Engineer: The target is a diguanylate cyclase/phosphodiesterase from Gammaproteobacteria, possibly a single domain of it: MLKIDRTFVQDLPDDENDKAIVAAIIAMAHELKLKVVAEGIESLEQESFLKEHGCEMGQGYLYSKPLPNNKFIELLKWPDNIVPFKRPS

The starting antibody Fv is: VH: EVQLQQSGAEVVRSGASVKLSCTASGFTLTDFRIHWVKQRPEKGLEWIGWIGRRGRTKYVPKFQGKATMTADTSSNTAYLQLSSLTSEDTAVYYCNAKNKSDDGLIDYWGQGTLVTVSA VL: DIVMTQSQKFMSTSVGDRVSITCKASQNIRYLVAWYQQKPGQSPKLMIYSAAVRDTGVPDRFTGSGSGTDFTLTISNMQSEDLADYFCQQIILTPKTFGAGTKLELK

The two are predicted to dock like this:
Amino acid sequence: MLKIDRTFVQDLPDDENDKAIVAAIIAMAHELKLKVVAEGIESLEQESFLKEHGCEMGQGYLYSKPLPNNKFIELLKWPDNIVPFKRPS
Amino acid sequence: EVQLQQSGAEVVRSGASVKLSCTASGFTLTDFRIHWVKQRPEKGLEWIGWIGRRGRTKYVPKFQGKATMTADTSSNTAYLQLSSLTSEDTAVYYCNAKNKSDDGLIDYWGQGTLVTVSA
Amino acid sequence: DIVMTQSQKFMSTSVGDRVSITCKASQNIRYLVAWYQQKPGQSPKLMIYSAAVRDTGVPDRFTGSGSGTDFTLTISNMQSEDLADYFCQQIILTPKTFGAGTKLELK
């Protein structure tokens, strides 16, 4: 499994460099028969771009239910939910 | 000390242009996404757009052609240029630097710049 | 564009009261709402993000709740320094729209 770091996702879809890097990472991963998880997804525009380019899974604030107490969350430490993307047929 | 210092109030004629500045101290501007927000008492807060860490921009459609966002890394300063000014452009304009850390959201605001458009 | 509606423009309150400010989104924004406080002559200050997460240094009396389309900012044990305008903002889609605000005033 190959992860796309949140620093490449933050400015999607508007940053042409990030778009090119993300597309290249996905293409390389698929040639190696690896699935791709994108991190730090916080908007529907980011999600749509990643789905359109064949990314299989995502995680970030877009999907996570927040807990009210950040210090308590850190003590219990629970990763963001990884969400499989639904692809059209 | 972390600060976003905005340029001083402007009084400009209808039809003219103005360029507002927002200078970062205590952090590197290009580590942040810089948002611009317009505030009028009767219209509240309006999001204009953002300039990304590599200089790419996103604008709300109504501000396309009205607003131009740029950044100068050597002076650690973001700019908002407003063109073809009308009375509807009279407002306070804020810059807002956003990034994420391990401990949550980083959210710095400038003090705002009043632009007044005269006839 | 996603419309954020704060139905109460003004709210009268007293020190020690429990105050609830509501915000309704025109479509499902999951948990992607922020709440801002603004005092006269000052810039907005982030209080709550992701519907319920307090920003660093925000007192425990500030609580955010809700999901989907209906969101609430609650101030328990209201203090005089809490008198301000309060705005919600959705961050799920551009343009990142704000509510019109709710001004808390002393009775």
């Amino acid at each position: 499994m190959l992860k796309i770091d949140r620093t490449f996702v933050q400015d999607l879809p508007d940053d042409e460099n990030d778009k090119a890097i993300v597309a290249a990472i996905i293409a390389m991963a698929h040639e190696l028969k690896l699935k791709v998880v994108a991190e730090g997804i916080e908007s529907l525009e980011q999600e749509s771009f990643l789905k359109e380019h064949g990314c299989e899974m995502g995680q970030g604030y877009l999907y996570s239910k927040p807990l009210p107490n950040n210090k308590f969350i850190e003590l219990l430490k629970w990763p963001d939910n990884i969400v499989p993307f639904k692809r059209p047929s | 000390e972390v600060q976003l210092q905005q340029s001083g109030a402007e009084v400009v004629r209808s039809g003219a242009s103005v360029k507002l500045s927002c200078t970062a101290s205590g952090f590197t501007l290009t580590d942040f996404r810089i948002h611009w927000v317009k505030q009028r008492p009767e219209k509240g807060l309006e999001w204009i757009g953002w300039i990304g860490r590599r200089g790419r921009t996103k604008y709300v459609p109504k501000f396309q052609g009205k607003a131009t966002m740029t950044a100068d890394t050597s002076s650690n300063t973001a700019y908002l240029q407003l063109s073809s000014l009308t009375s509807e452009d009279t407002a306070v304009y804020y810059c807002n630097a956003k990034n994420k850390s391990d401990d949550g959201l980083i959210d710095y605001w400038g003090q705002g710049t009043l632009v007044t458009v005269s006839a | 564009d996603i419309v954020m509606t704060q139905s109460q423009k003004f709210m009268s309150t007293s020190v020690g009261d429990r105050v609830s400010i509501t915000c309704k989104a025109s479509q499902n924004i999951r948990y992607l709402v922020a709440w801002y406080q603004q005092k006269p002559g000052q810039s907005p200050k982030l209080m709550i993000y992701s519907a319920a997460v307090r920003d660093t240094g925000v007192p425990d009396r500030f609580t955010g709740s809700g999901s989907g389309t209906d969101f609430t900012l609650t101030i328990s044990n209201m203090q005089s320094e809490d008198l301000a305008d309060y705005f919600c903002q959705q961050i799920i889609l551009t343009p990142k729209t704000f509510g019109a605000g709710t001004k808390l005033e002393l009775k």

What does the site look like?

Analyst: The heavy chain faces an acidic stretch of the target, with Asp11, Asp14, Asp15 and Asp18, and also reaches Glu42. The light chain covers a more hydrophobic surface around Leu44, Tyr61, Leu62 and Pro66. Numbering is sequential along each chain, not by an antibody scheme. All structures and binding outcomes here are computed estimates, and none has been measured.

Engineer: What does light-chain R30Y+Y31I do?

Analyst: Predicted affinity falls. In the parent sequence, these CDR-L1 residues lie against the target, Arg30 on Leu62 and Tyr31 on Lys65 and Pro66. Isoleucine may be a poor stand-in for a broad ring, but the mutant has no reliable pose to show it.

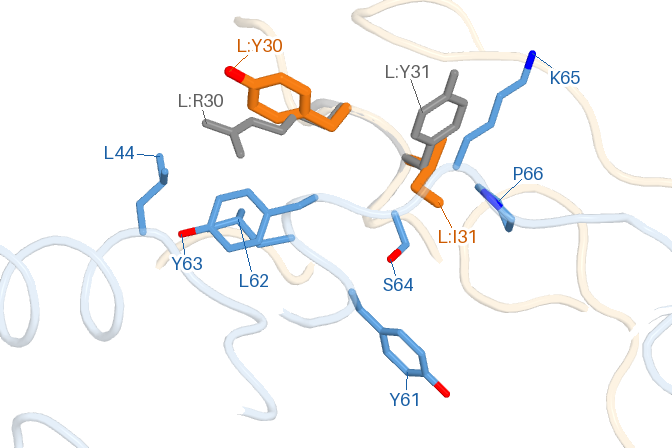
Light-chain R30Y+Y31I is overlaid on the parent pose near target Leu62, Lys65 and Pro66, with old side chains gray, new ones orange and target residues blue. The close-ups each come from a single predicted structure, whose polar contacts are dashed; a bond that most other predictions lack is treated as absent in the text.

Engineer: And light-chain R30Y+S50D?

Analyst: The calculation disfavors it. Ser50 in CDR-L2 only grazes target Pro66, and the mutant's placement is uncertain. Both mutants with Tyr30 remove a positive charge facing an acidic target, a plausible shared cause, though neither isolates it.

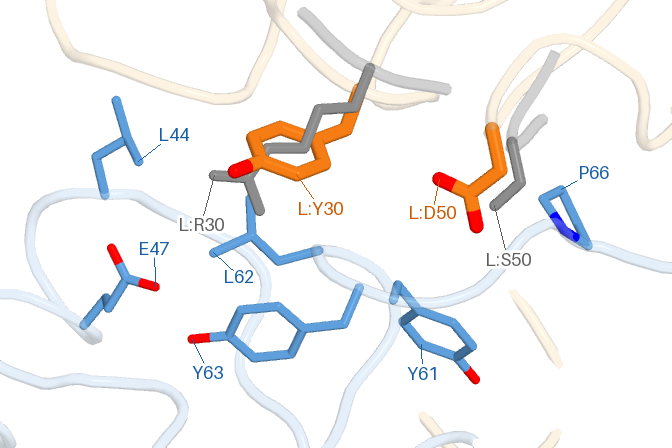
Light-chain R30Y+S50D is shown with target Glu47, Leu62 and Pro66.

Engineer: How about heavy-chain R53K plus light-chain I92V?

Analyst: The modelled interaction gets weaker. Arg53 in CDR-H2 hydrogen-bonds to target Gln10 and the backbone of Thr7. Ile92 in CDR-L3 rests on target Leu44 and Leu62 and forms a backbone hydrogen bond with Leu44. No dependable pose emerges, but lysine has fewer hydrogen-bond donors and valine less packing surface, so either could matter.

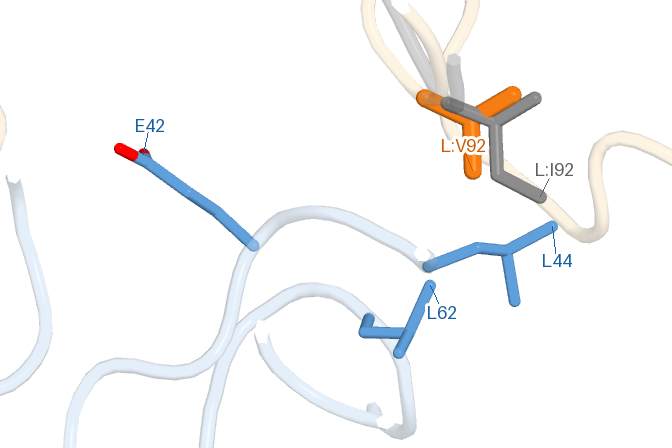
Light-chain I92V is shown beside target Glu42, Leu44 and Leu62.

Engineer: What happens with light-chain A52T+L93Y?

Analyst: This is a poorer predicted binder. Ala52 in CDR-L2 has no consistent contact, while Leu93 in CDR-L3 sits against target Leu44 and Glu45. Tyrosine may be too bulky there, although the mutant's geometry is unresolved.

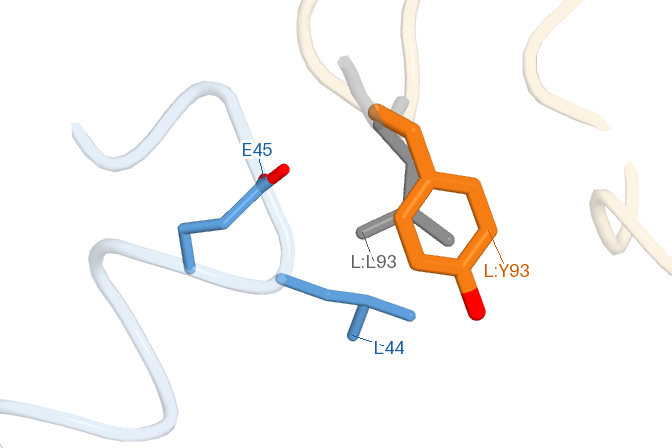
Light-chain L93Y is shown with target Leu44 and Glu45.

Engineer: And heavy-chain N99G plus light-chain I92T?

Analyst: Predicted affinity decreases, and the model cannot settle on a pose. Asn99 in CDR-H3 only brushes target Gln10, though glycine could loosen the loop. Threonine would put a hydroxyl where Ile92 meets two target leucines, probably a poor trade.

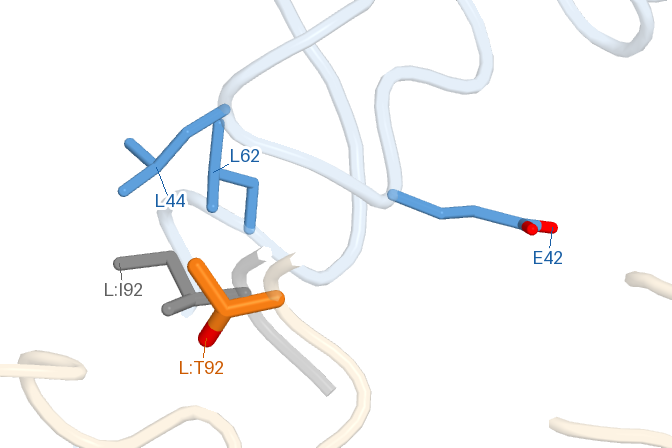
Light-chain I92T is shown near target Glu42, Leu44 and Leu62.

Engineer: What about heavy-chain R33W plus light-chain I92L?

Analyst: The pair is disfavored by the calculation and yields no trustworthy complex. Arg33 in CDR-H1 forms salt bridges with target Asp11 and Glu42 and a hydrogen bond to the Gln10 backbone. Tryptophan cannot supply that charge. Leucine keeps position 92 hydrophobic but branches differently, and its share is unknown.

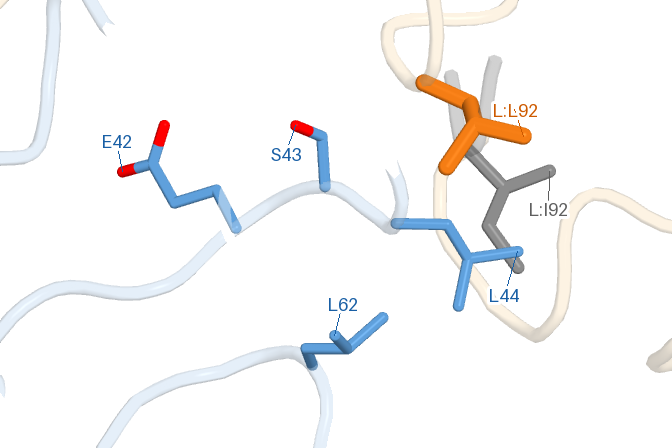
Light-chain I92L is shown with target Ser43, Leu44 and Leu62.

Engineer: How does heavy-chain R53Y+R54E fare?

Analyst: It gives a weaker modelled interaction. Arg54, next to Arg53 in CDR-H2, forms salt bridges with target Asp15 and Asp18. The mutant's contacts are uncertain, but removing both arginines and adding a carboxylate would be expected to turn attraction into repulsion.

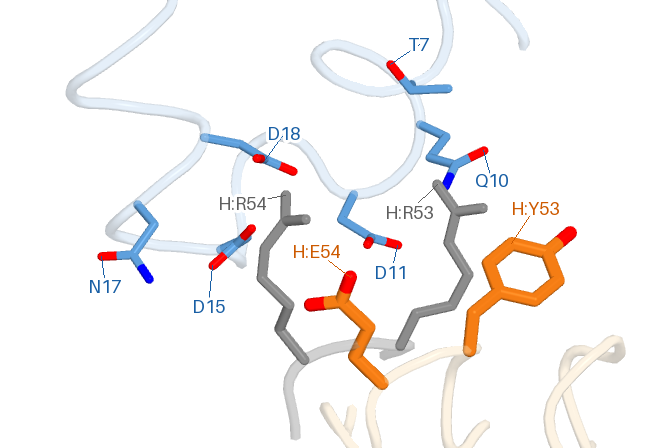
Heavy-chain R53Y+R54E is shown among target Thr7, Gln10, Asp15 and Asp18.

Engineer: And light-chain V53L+L93I?

Analyst: Predicted affinity is essentially unchanged. Val53 in CDR-L2 skims target Pro66 and Leu67, whereas the longer leucine packs against Pro66 and Trp78. Ile93 keeps the contacts with target Leu44 and Glu45. These aliphatic swaps seem tolerated together, but the parent sequence stays.

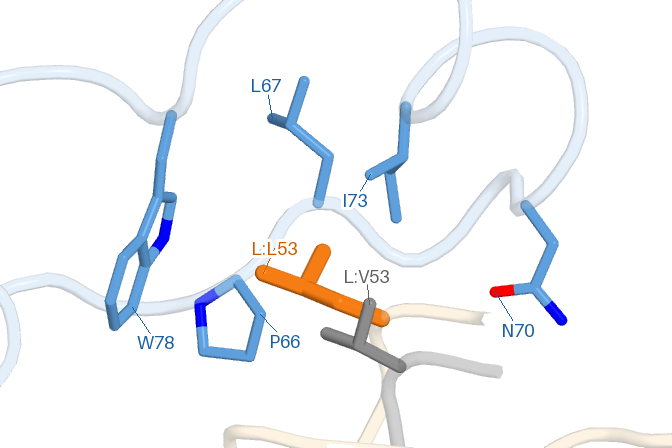
Light-chain V53L is shown near target Pro66, Leu67 and Trp78.

Engineer: What comes of heavy-chain R56N plus light-chain T94I?

Analyst: Predicted affinity falls, with no well-defined pose. Arg56 in CDR-H2 lies along target Asp14, Asp15 and Glu16. Thr94 in CDR-L3 hydrogen-bonds to target Glu45 through both backbone and side chain. Isoleucine lacks that hydroxyl, and asparagine may cover the acidic loop less well.

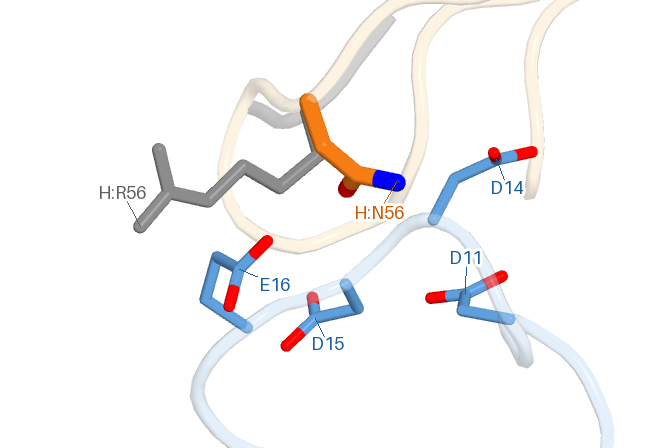
Heavy-chain R56N is shown beside target Asp14, Asp15 and Glu16.

Engineer: And light-chain L32V+I92T?

Analyst: It is a poorer predicted binder, and its placement is unreliable. Leu32 in CDR-L1 touches target Tyr61 and Leu62, so both substitutions shorten side chains around Leu62. Every replacement of Ile92 so far accompanies a loss, which suggests a close fit, though each has a partner substitution.

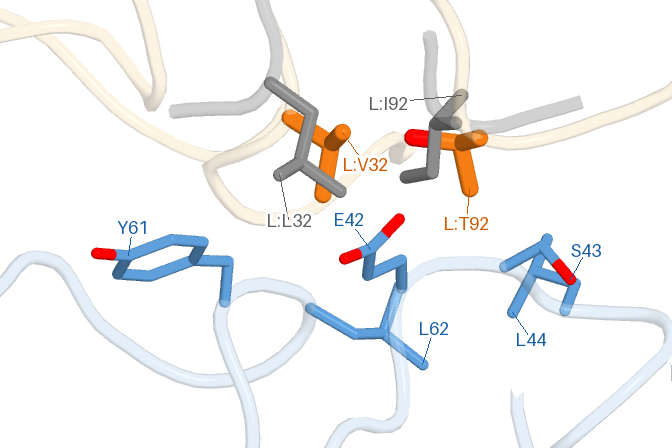
Light-chain L32V+I92T is shown with target Leu44, Tyr61 and Leu62.

Engineer: What does heavy-chain S101T plus light-chain K96G do?

Analyst: Predicted affinity rises sharply, and this becomes the parent sequence. Ser101 in CDR-H3 has no steady contact, and threonine just brushes target Tyr61. Lys96 in CDR-L3 grazes target Ser43, while glycine makes no lasting contact. Those contacts hardly explain the gain.

Elsewhere, heavy-chain Lys100 gains a hydrogen bond to the target's Glu42 backbone, light-chain Arg30 a salt bridge with Glu47, and light-chain Ser50 a hydrogen bond to Tyr61. Heavy-chain Arg56 and Lys58 lose packing on Glu16 and Asp14 respectively, and light-chain Thr94 loses its side-chain bond to Glu45. The loops may settle differently, but neither substitution can be credited alone.

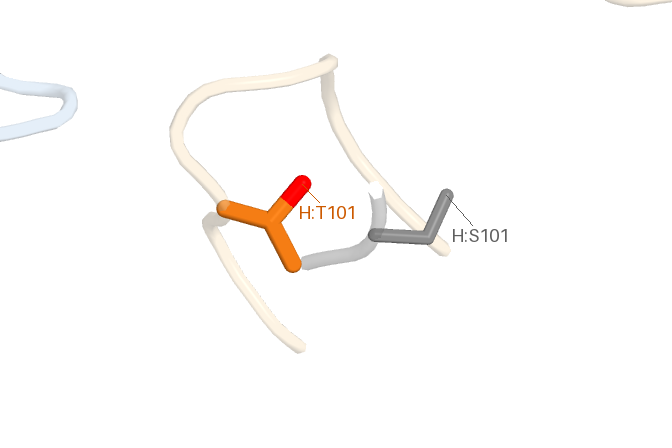
Heavy-chain S101T is shown with the earlier binder overlaid on the new pose, and no target residue is near enough to be drawn.

Engineer: From there, what about heavy-chain R33H plus light-chain R30I?

Analyst: The modelled interaction gets much weaker, with no credible pose. In this parent, Arg33 hydrogen-bonds to the target's Gln10 backbone, and Arg30 pairs with Glu47 while lying on Leu62. Histidine is shorter and mostly neutral, and isoleucine cannot form a salt bridge, so both ends of the interface probably suffer.

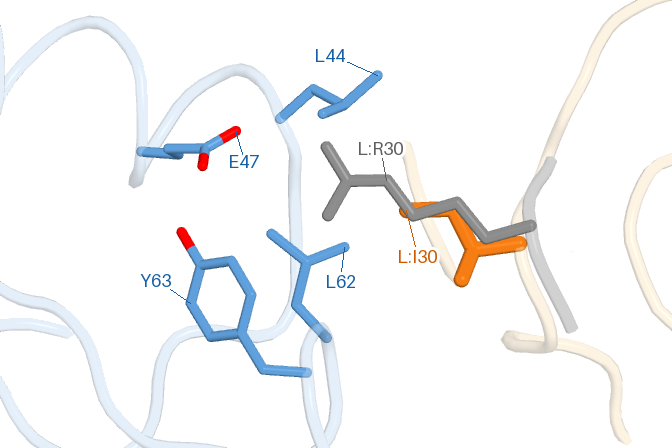
Light-chain R30I is shown near target Leu44, Glu47 and Leu62.

Engineer: And heavy-chain R33G+G104S?

Analyst: Predicted affinity drops steeply, and the binding mode is uncertain. Glycine removes the side chain that reaches target Gln10. Gly104 in CDR-H3 is only just in contact with target Tyr61, and serine might constrain the loop. Tryptophan, histidine and glycine at 33 all appear in disfavored mutants, which points toward arginine without proving it.

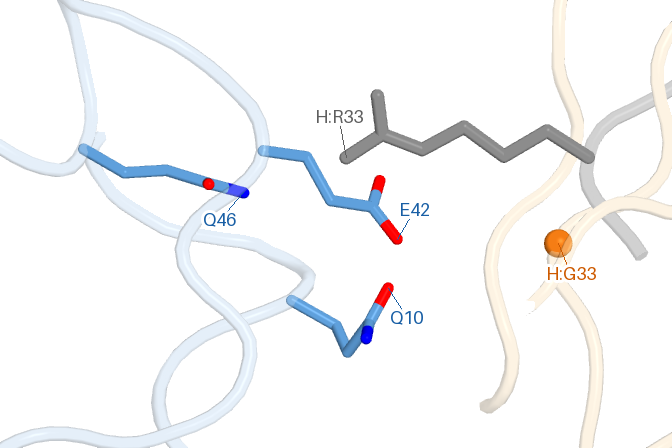
Heavy-chain R33G is shown with target Gln10, Glu42 and Gln46.

Engineer: How does light-chain Y31F+A52R turn out?

Analyst: The calculation strongly disfavors it. Phe31 keeps the tyrosine's contacts with target Lys65 and Pro66 and adds Tyr63 and Ser64. Arg52 rests on Pro66, as alanine does in this parent, while light-chain Arg30 loses its packing on Leu62. These contacts do not explain so large a loss, though the missing hydroxyl or a new positive charge near Lys65 might contribute.

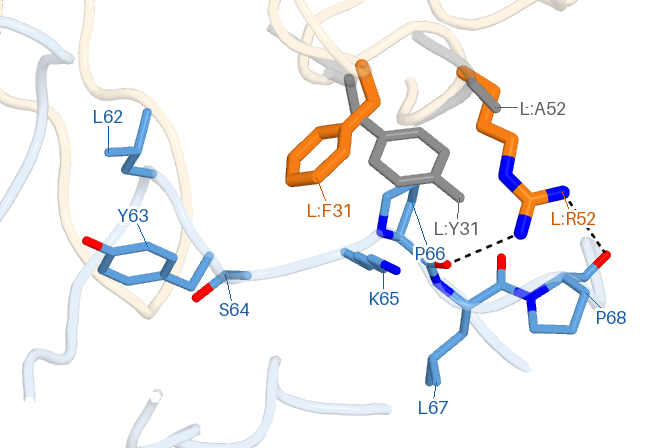
Light-chain Y31F+A52R is shown along target Tyr63, Ser64, Lys65 and Pro66.

Engineer: What about heavy-chain W50K+K100F?

Analyst: Predicted affinity increases, so both substitutions enter the parent sequence. Trp50 in CDR-H2 by now hardly reaches target Asp14, whereas lysine forms a salt bridge with it. In CDR-H3, Phe100 keeps the packing on target Glu42 and Tyr61. It gives up the lysine's hydrogen bond to Glu42, and its backbone bonds to target Arg6.

Heavy-chain Arg33 adds packing on Gln10, and Arg53 gains a salt bridge and a backbone hydrogen bond with Asp11. Light-chain Leu32, Ser50 and Ile91 lose contacts with Tyr61. A charge by the acidic loop and a ring by the tyrosine both make sense, but their contributions cannot be separated.

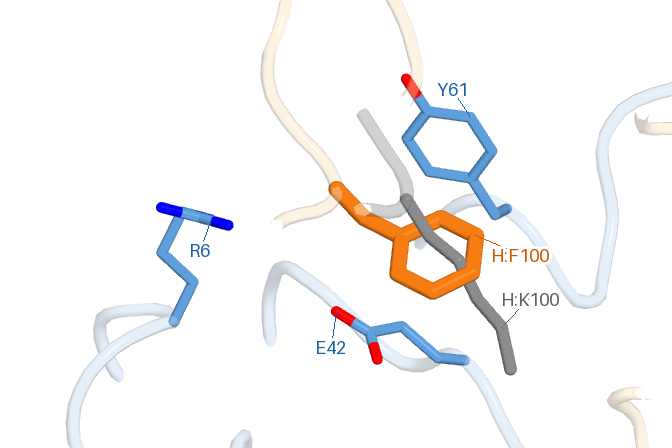
Heavy-chain K100F is shown with target Arg6, Glu42 and Tyr61.

Engineer: And heavy-chain R54S plus light-chain S50G?

Analyst: The modelled interaction weakens. Arg54 forms salt bridges with target Asp15 and Asp18 and touches Asn17, while serine manages only a hydrogen bond to Asp15. Light-chain Ser50, now against target Phe72, becomes a glycine that grazes Pro66, and light-chain Tyr49 and Val53 also lose Phe72. Lost charge pairing and lost packing are both likely costs.

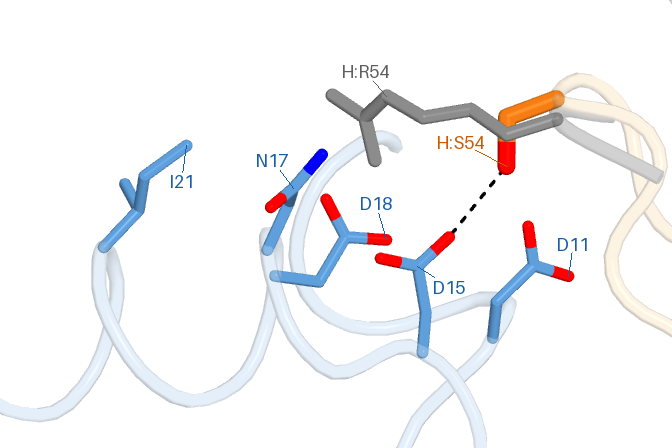
Heavy-chain R54S is shown near target Asp15, Asn17 and Asp18.

Engineer: What does heavy-chain R56V plus light-chain L32Q give?

Analyst: A better predicted binder, which becomes the parent sequence. Val56 keeps the packing on target Asp14 and Asp15 but loses the arginine's hydrogen bond to the Asp14 backbone, so charge seems dispensable here. Gln32 still lies on target Leu62, and its amide adds a hydrogen bond to the Tyr61 backbone, which neither leucine nor the earlier valine side chain can offer. That may drive the gain, though it is not tested alone.

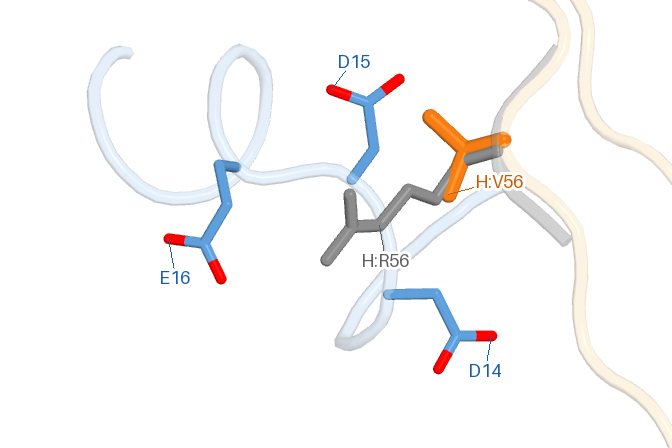
Heavy-chain R56V is shown against target Asp14, Asp15 and Glu16.

Engineer: And heavy-chain D103I+G104W?

Analyst: Predicted affinity decreases. In CDR-H3, Asp103 only skims target Tyr61, while isoleucine reaches Trp78. Tryptophan packs on target Lys71 and Leu75, but Gly104's backbone hydrogen bond to Tyr61 is gone. Heavy-chain Thr101 also loses its backbone bond to Tyr61, and Asp102 its salt bridge with target Arg6. Light-chain Gln32 and Ser50 gain contacts around Tyr61 and Leu62, apparently too little to compensate. The bulk probably displaces the loop from its polar anchors.

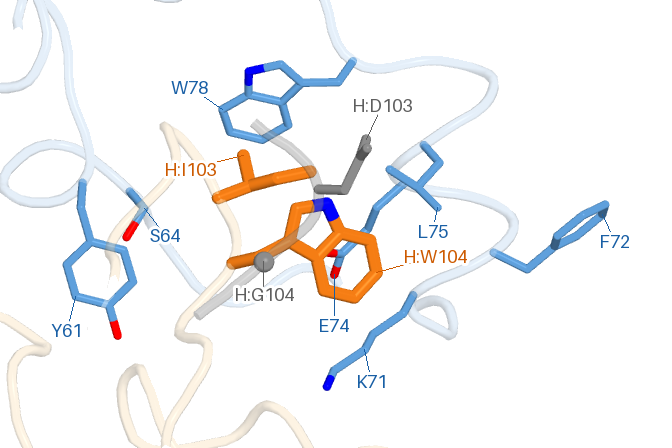
Heavy-chain D103I+G104W is shown with target Tyr61, Lys71, Leu75 and Trp78.

Engineer: Which design comes out best overall?

Analyst: The one carrying heavy-chain W50K+R56V+K100F+S101T and light-chain L32Q+K96G. It is a far better predicted binder than the start, with a confidently modelled interface.

Its sequence is: VH: EVQLQQSGAEVVRSGASVKLSCTASGFTLTDFRIHWVKQRPEKGLEWIGKIGRRGVTKYVPKFQGKATMTADTSSNTAYLQLSSLTSEDTAVYYCNAKNFTDDGLIDYWGQGTLVTVSA VL: DIVMTQSQKFMSTSVGDRVSITCKASQNIRYQVAWYQQKPGQSPKLMIYSAAVRDTGVPDRFTGSGSGTDFTLTISNMQSEDLADYFCQQIILTPGTFGAGTKLELK

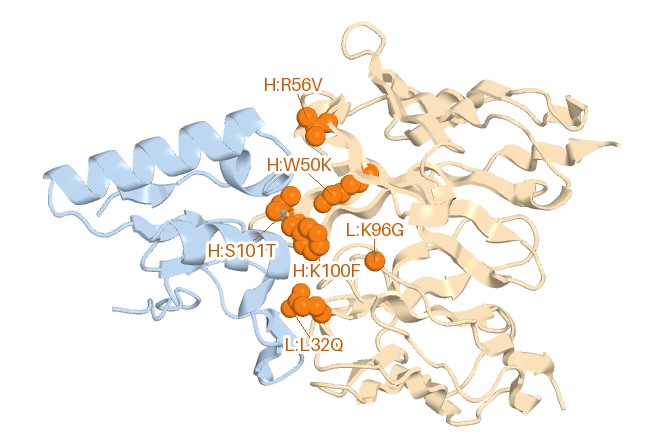
The whole final complex is shown with the target pale blue, the binder pale orange and side chains that differ from the start as orange spheres.

Engineer: So what does this target want from a binder?

Analyst: The predictions favor long, positively charged side chains that pair with its acids: heavy-chain Arg33 with Glu42, Lys50 with Asp14, Arg53 with Asp11 and Asp18, Arg54 with Asp15 and Asp18, and light-chain Arg30 with Glu47. Heavy-chain position 56 can simply pack, as valine does.

Around target Tyr61, they favor heavy-chain Phe100 for packing, the Thr101 and Gly104 backbones for hydrogen bonds, and an amide at light-chain 32. Heavy-chain Asp102 pairs with target Arg6, and glycine at light-chain 96 accompanies the largest gain. On the light chain, they also favor Ile92 against target Leu44 and Leu62, an aliphatic residue at 93, Thr94 bonded to Glu45, and Tyr31 and a small residue at 52 over Pro66.

They disfavor removing the paired arginines, placing an acid opposite the aspartates, reshaping light-chain Ile92, and adding bulk at heavy-chain 103 and 104. Since every mutant changes two residues, each single-position preference remains an inference.